The target is the DUF5024 domain-containing protein from Xylanibacter caecicola.

Target sequence: MKNRLFVFISLLLCNCAAMTAQNKIDALVETCSSTGNTSFTSVVERDPATRKVKKVVKMLSITNNDVPKFRSAFESESGTGQYIVNSNNDSNSYMLITGDRHKTRIYMLEYRRNRDGSVTIIIK

Starting binder sequence: QSFFNAIIQGKDAVQKIKSPNPEEQKEIVKKMVEILLKALDRDDLDVSVSVDEDGYLEVRVRRR

The predicted pose of the binder on its target:
Amino acid sequence: MKNRLFVFISLLLCNCAAMTAQNKIDALVETCSSTGNTSFTSVVERDPATRKVKKVVKMLSITNNDVPKFRSAFESESGTGQYIVNSNNDSNSYMLITGDRHKTRIYMLEYRRNRDGSVTIIIK
Amino acid sequence: QSFFNAIIQGKDAVQKIKSPNPEEQKEIVKKMVEILLKALDRDDLDVSVSVDEDGYLEVRVRRR
């Protein structure tokens, strides 16, 4: 009985870890948002009839020093979904669309040359 | 204030982008904005993308 409960709890923890350890962009947003030196917001929209989460919008302001980390994370994840880049010597925008048939995840990085930027995650 | 942040906040937004290939980038930028508006459920906003006579790509999001 105790061994079955431990296995059950371990399986639940593995599932939770898999859902929280999504990709490198998600991990960086969690790391940067937890330091408290940048602006972070997370808005959760629920369907009032079913009470299920309908949409999550996460927004993180990032400093210029963090831009290369996020750019690298976007590039490393580019093969996991639809990847759209609009980049020139002034304006830089990266979009990654991933997910499965139940949830779509949209990641956006926006920054200007040598300036602070922003990262947005939309889950719906 | 970034262009995409203004859109997420539901504001009218205009951005001019200096681009060496503005006609080529016109459809890319329009697609990115359309995907964002759809994801945000903002069917009350229109996007227009044009190239001005100075070669700048002008991206405008505004209420219908």

All structures here are predicted, and the binding outcomes are computed from them rather than measured.

The first mutant carries P20I, in a binder loop, and ranks about the same as the start. Pro20 only grazes the target's Asn88, and Ile20 finds no lasting partner, so the added hydrophobic surface seems to go unused. The starting design remains the baseline, the best design so far.

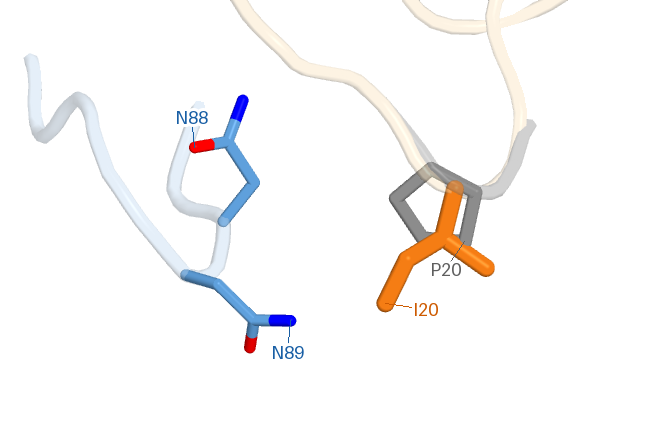
P20I near target Asn88 and Asn89, with the old side chain gray, the new one orange and target residues blue. In every panel, a dashed line is a polar contact in that particular model; the text counts only contacts that most of the models share.

With S2L, in the binder's N-terminal loop, computed binding goes up sharply. Ser2 hydrogen-bonds to target Glu110, whereas leucine lies against Glu110, Tyr111, Arg112 and Gly117. Even charged side chains have nonpolar stretches, and covering them may be worth more than one exposed hydrogen bond. Binder Asn5 also gains hydrogen bonds, though a few contacts elsewhere disappear. This mutant becomes the baseline.

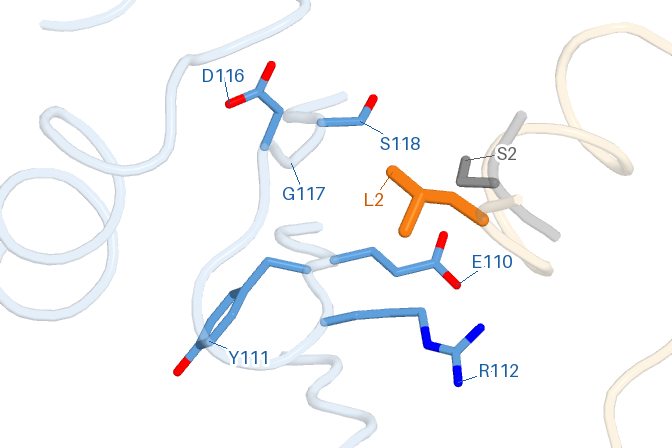
S2L beside target Glu110, Tyr111, Arg112 and Gly117.

I28R, in the binder's second helix, brings a predicted gain. Isoleucine rests against target Asn86, while arginine hydrogen-bonds to the backbone of Tyr83. A long side chain with a polar tip probably suits this spot because it can reach that backbone. The swap is carried forward.

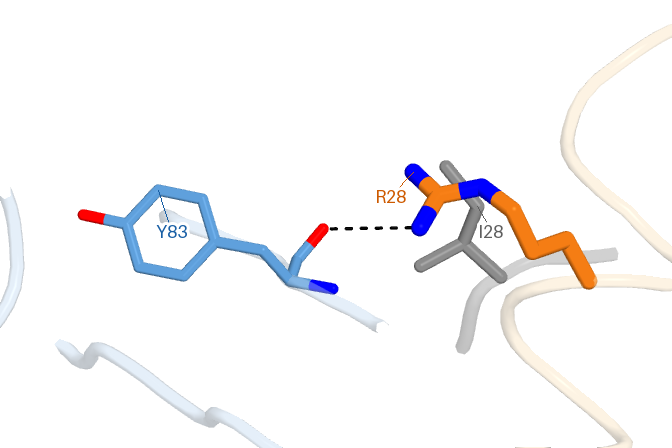
I28R and target Tyr83, with the old binder overlaid on the new pose.

The swap F4N, in the first helix, is expected to hurt badly. Phe4 covers target Ser93, Tyr94, Met95, Met108 and Glu110 and makes a backbone hydrogen bond to Glu110. Asparagine holds none of these, the binder shifts, and its residues 3 and 5 also lose their bonds to Glu110. The ring appears to be an anchor that a small amide cannot replace, and Phe4 stays.

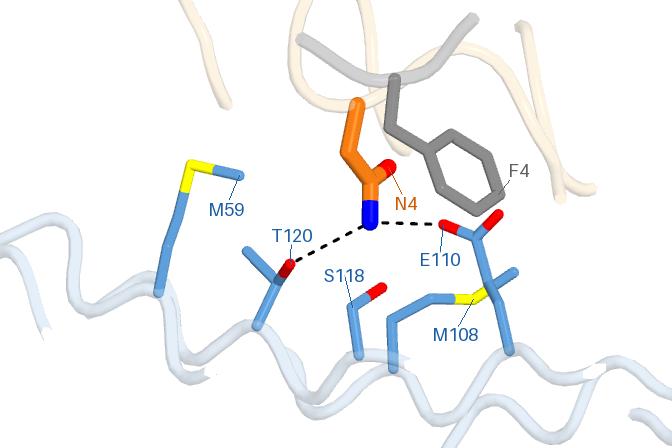
F4N near target Met108, Glu110 and Thr120, with the old binder overlaid on the new pose.

I17L, in the binder's first strand, ranks lower and is dropped. Ile17 sits against target Asn86, but leucine merely brushes Asn88. The binder moves, and its Phe4 leaves target Tyr94 and Met95. Since the two side chains are the same size, their branching is the likely difference.

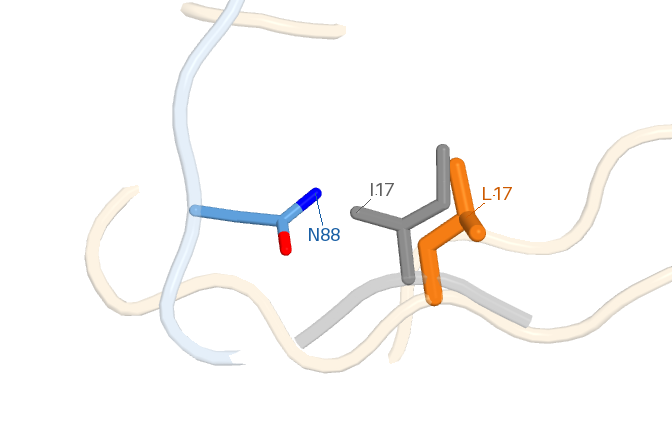
I17L and target Asn88, with the old binder overlaid on the new pose.

After A39I, in the second helix, computed binding is essentially unchanged. Alanine hardly reaches the target, while isoleucine contacts Thr104, Ile106, Ile122 and Lys124 and adds a backbone hydrogen bond to Lys55. Losses elsewhere, including binder Phe4's contact with target Tyr94, may cancel the benefit. The baseline keeps Ala39.

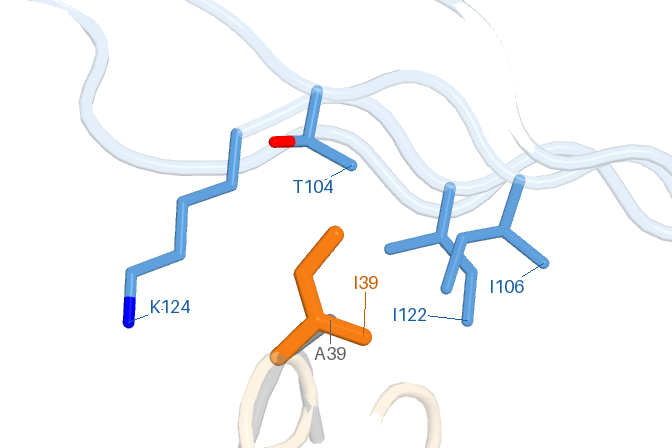
A39I among target Thr104, Ile106, Ile122 and Lys124.

The next mutant combines N5Q and I8L in the first helix with D12P in a loop, and it ranks better. Gln5 keeps the backbone hydrogen bond to target Glu110 but lacks asparagine's bond to Ser118. Leu8 meets target Thr120 as isoleucine does, and position 12 has no steady contact either way. These contacts don't explain the gain, and no single swap can be credited. All three join the baseline.

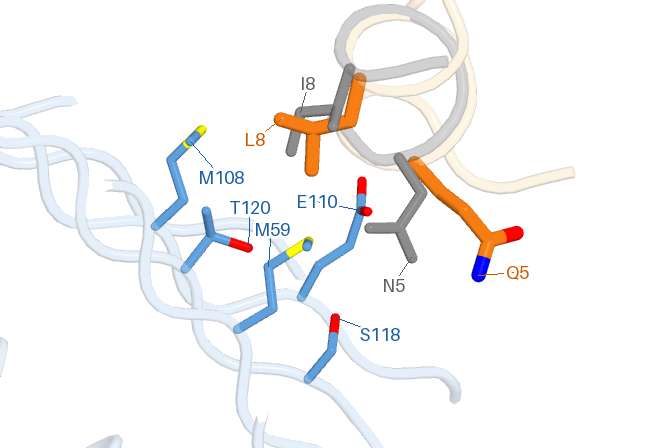
I8L and N5Q near target Glu110, Ser118 and Thr120.

M32D, in the second helix, gives a large predicted loss. Methionine spans target Gln82, Tyr83, Ile84, Met95 and Ile97; aspartate reaches only Ile84, and the binder shifts. A short, charged side chain is probably a poor match for this largely nonpolar patch. Met32 is retained.

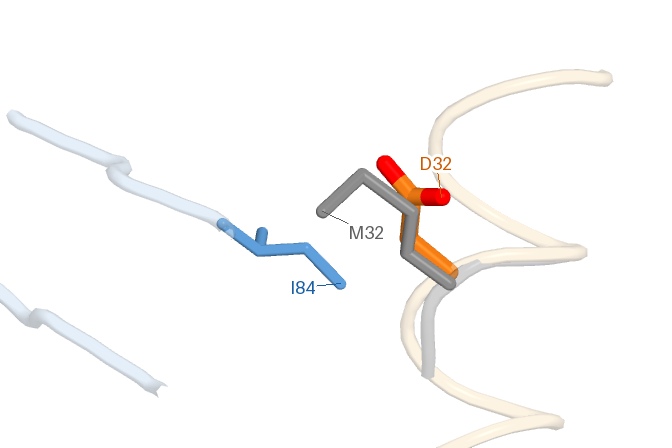
M32D and target Ile84, with the old binder overlaid on the new pose.

When L2E, Q5N and the first-strand swap Q15D are made together, computed binding goes down steeply. Glu2 loses leucine's packing, perhaps repelled by target Glu110, and Asn5 lacks the backbone bond to that residue. Asp15 trades contacts with target Asn86 and Ser93 for a salt bridge to Arg112. The new charge pair is evidently not enough, and the baseline stands.

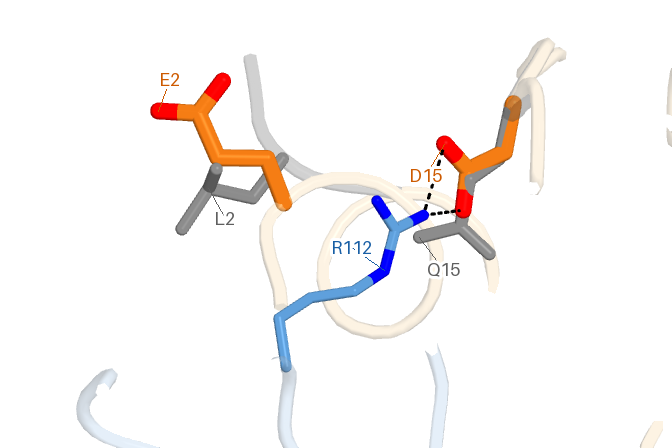
L2E and Q15D near target Arg112, with the old binder overlaid on the new pose.

A mutant with F3N, F4Y and M32F ranks far worse. Asn3 loses the backbone bond to target Glu110. Tyr4 still meets Met108 and Glu110 but leaves Ser93, Tyr94 and Met95, which binder Phe32 now touches. The binder is repositioned and its Leu2 loses its packing, so even conservative-looking swaps can be part of a broad rearrangement. None is kept.

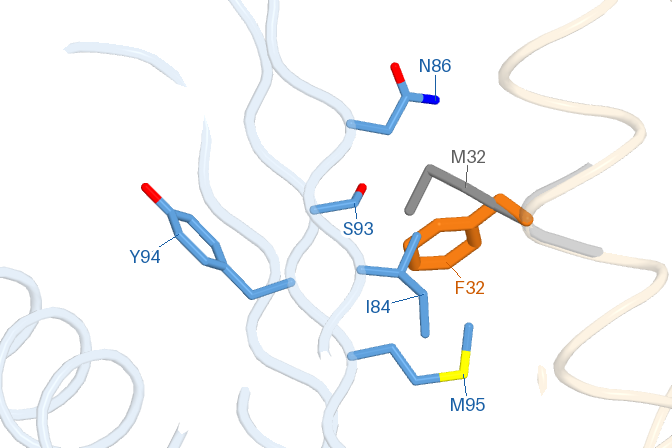
M32F near target Ile84, Ser93, Tyr94 and Met95, with the old binder overlaid on the new pose.

Q15G is expected to hurt and is set aside. Gln15 leans on target Asn86 and hydrogen-bonds to Ser93, and glycine has no side chain for either job. Its flexibility may also loosen the binder's strand.

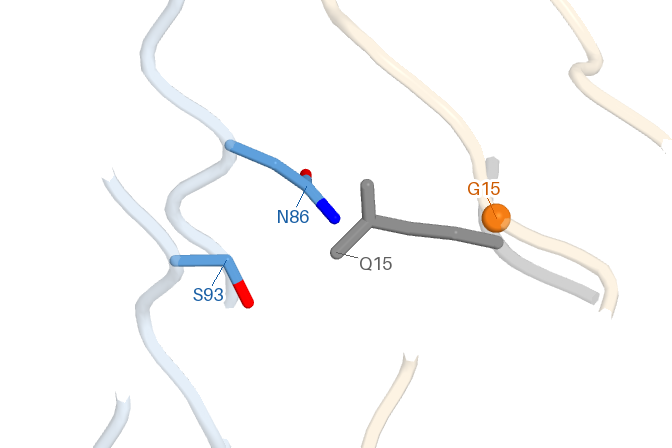
Q15G beside target Asn86 and Ser93.

Q1S, at the binder's N-terminus, ranks far lower. Gln1 only skims target Arg112 and serine makes no stable contact, so the local change doesn't account for so large an effect. The model does shift, costing contacts at binder Leu2, Phe4 and Gln5. Gln1 stays.

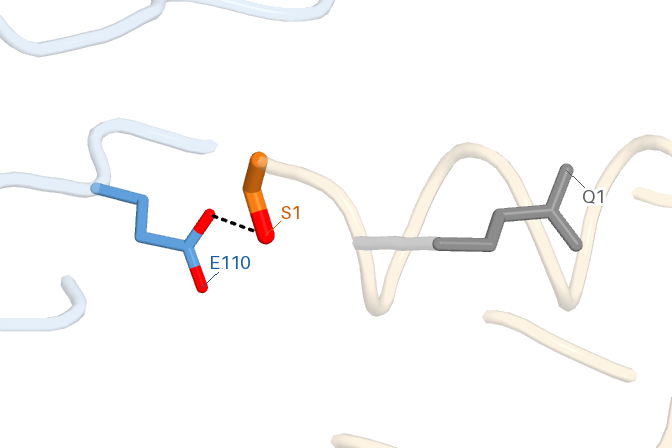
Q1S and target Glu110, with the old binder overlaid on the new pose.

Combining F3Y, F4V and Q5Y in the first helix produces a heavy predicted loss. Tyr3 and Val4 keep their backbone bonds to target Glu110, but Tyr5 does not. In the shifted complex, valine touches Met59 and Thr120 instead of the target patch around Met95 and Met108. Aromatic rings next door apparently cannot stand in for one at position 4, and the mutant is discarded.

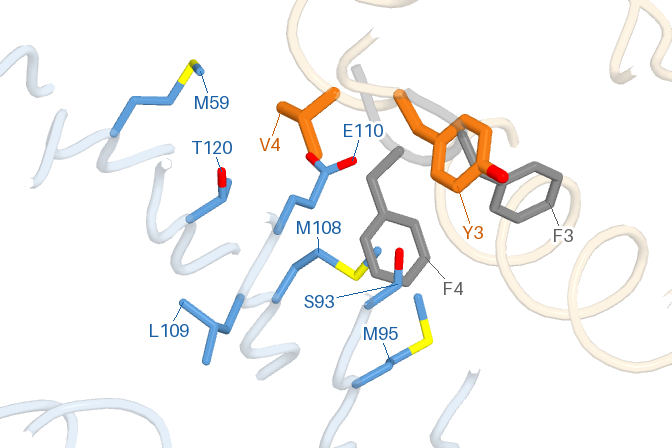
F4V and F3Y near target Met59, Met95, Met108, Glu110 and Thr120.

With F3R alone, computed binding goes far down. Phe3 makes a backbone hydrogen bond to target Glu110, whereas arginine scarcely meets that residue despite its opposite charge. The binder moves and its Leu2 loses its packing. Phenylalanine may help position this end of the binder, and it remains in the baseline.

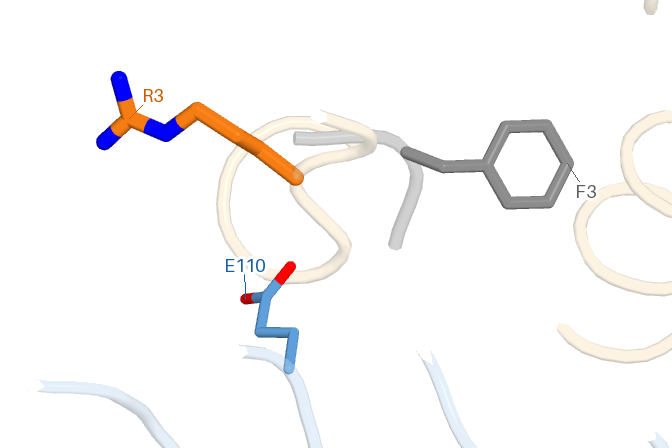
F3R beside target Glu110.

L2M, F4A and the second-helix swap V29Y together rank much worse. Met2 keeps only target Glu110 among leucine's partners. Ala4 preserves the backbone bond but exchanges the ring's broad packing for a contact with Thr120, while Tyr29 adds target Asn86 to valine's contact with Ile84. Losing the ring is a plausible cause, given F4N, though it is not isolated here. The baseline is unchanged.

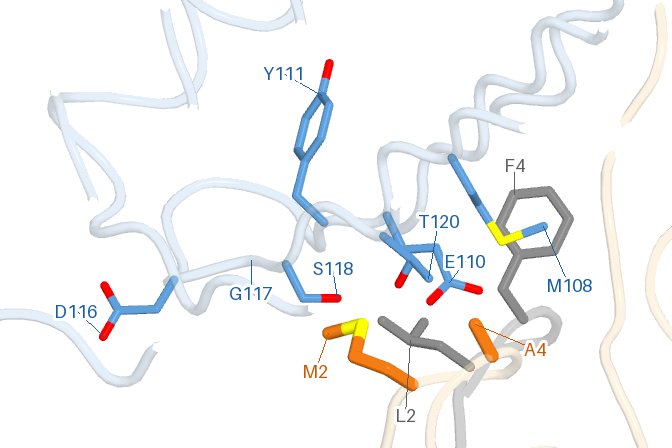
F4A and L2M near target Met108, Glu110, Tyr111 and Thr120.

M32E, A39L and L40F, all in the second helix, are expected to hurt severely and are not adopted. In the baseline, Met32 covers the target patch around Ile84 and Met95, Ala39 makes only glancing contact, and Leu40 rests on target Ile122. The mutant cannot be placed reliably on the target, so its contacts are unknown. An acid at position 32 is suspect by analogy with M32D.

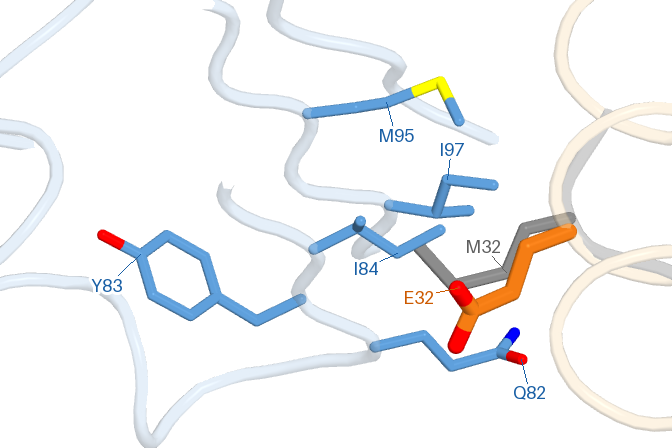
M32E near target Ile84, Met95 and Ile97, with the mutant overlaid on the baseline's pose.

For Q5N, Q15E and I17L, the result is a large predicted loss. Asn5 retains the backbone bond to target Glu110, but Glu15 leaves Asn86 and Ser93 for a salt bridge with Arg112, and Leu17 also leaves Asn86. The binder shifts, and its Phe4 parts from target Tyr94 and Met95, as with I17L alone. This suggests that the strand's hold on Asn86 helps seat the binder. All three swaps are dropped.

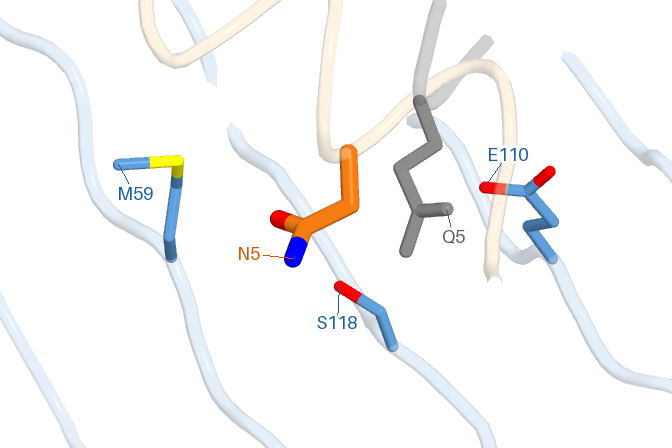
Q5N near target Met59, Glu110 and Ser118.

The mutant carrying Q15H, A39Y and the loop swap D41Q ranks much lower. His15 only brushes glutamine's former partners, and Gln41 gives up aspartate's salt bridges to target Lys55 and Lys124. Tyr39 gains packing and a hydrogen bond to target Thr104, and the like-charge pairing of Asp41 with target Glu45 is gone, but these seem not to compensate. The baseline holds.

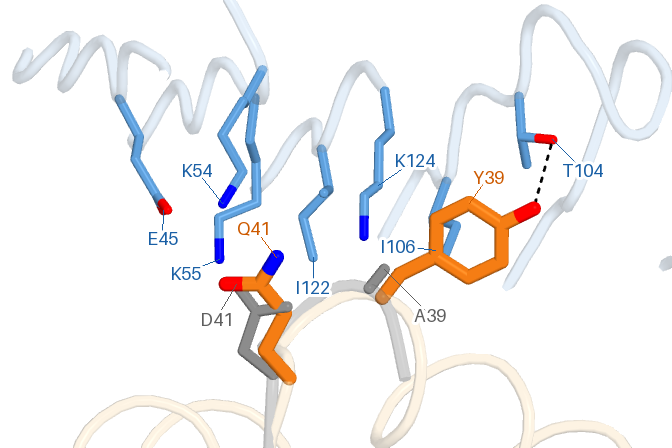
A39Y and D41Q near target Glu45, Lys55, Thr104 and Lys124.

With F3L in the first helix and I35K and K38Y in the second, computed binding goes down greatly. Positions 3 and 38 keep their backbone bonds to target Glu110 and Lys124, respectively. Lys35 still touches target Ile97 and adds a hydrogen bond to Gln82, while binder Leu2 loses Tyr111. These modest changes explain little, although a charge beside Ile97 or the loss of Phe3 could be costly. The swaps are rejected.

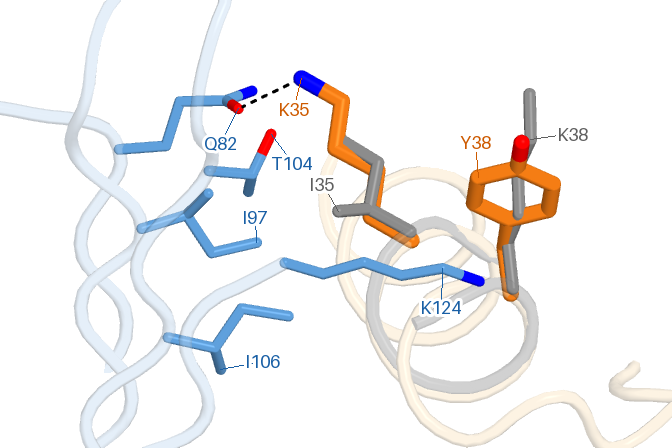
I35K and K38Y near target Gln82, Ile97 and Lys124.

The best design overall carries S2L, N5Q, I8L, D12P and I28R. It ranks far better than the start, and its interface is predicted with confidence.

Final binder sequence: QLFFQAILQGKPAVQKIKSPNPEEQKERVKKMVEILLKALDRDDLDVSVSVDEDGYLEVRVRRR

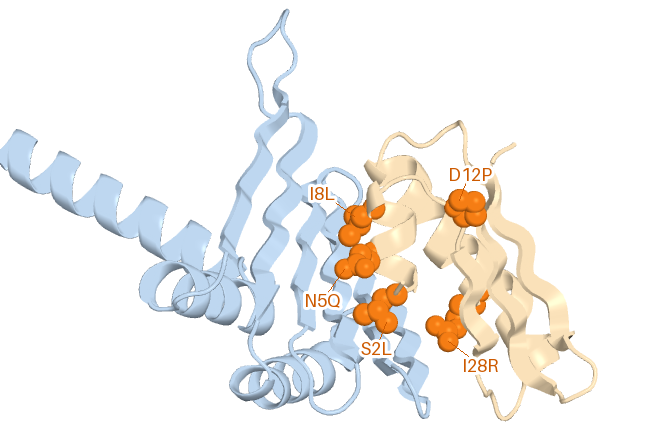
The final complex, with the target pale blue, the binder pale orange and side chains that differ from the start as orange spheres.

The predictions favor a binder with three nonpolar anchors: Leu2 against target Glu110, Tyr111 and Arg112, the Phe4 ring over target Met95 and Met108, and a long, flexible Met32 across target Ile84, Met95 and Ile97. They also favor keeping Gln1 and Phe3, and preserving the backbone hydrogen bonds from binder positions 3 to 5 to target Glu110.

Around these anchors, the models prefer a neutral, polar Gln15 and a beta-branched Ile17 at target Asn86, with Arg28 reaching the backbone of target Tyr83. Gln5, Leu8 and Pro12 are supported only as a set. The case for a nonpolar Ile35, and for an acidic Asp41 near target Lys55 and Lys124, likewise rests on combined swaps.

The predictions disfavor small or polar residues at position 4, acids at position 32, and glycine at position 15. Mutants that trade Gln15's contacts for a salt bridge also fare poorly, and extra hydrophobic bulk at position 20 or 39 brings no predicted gain.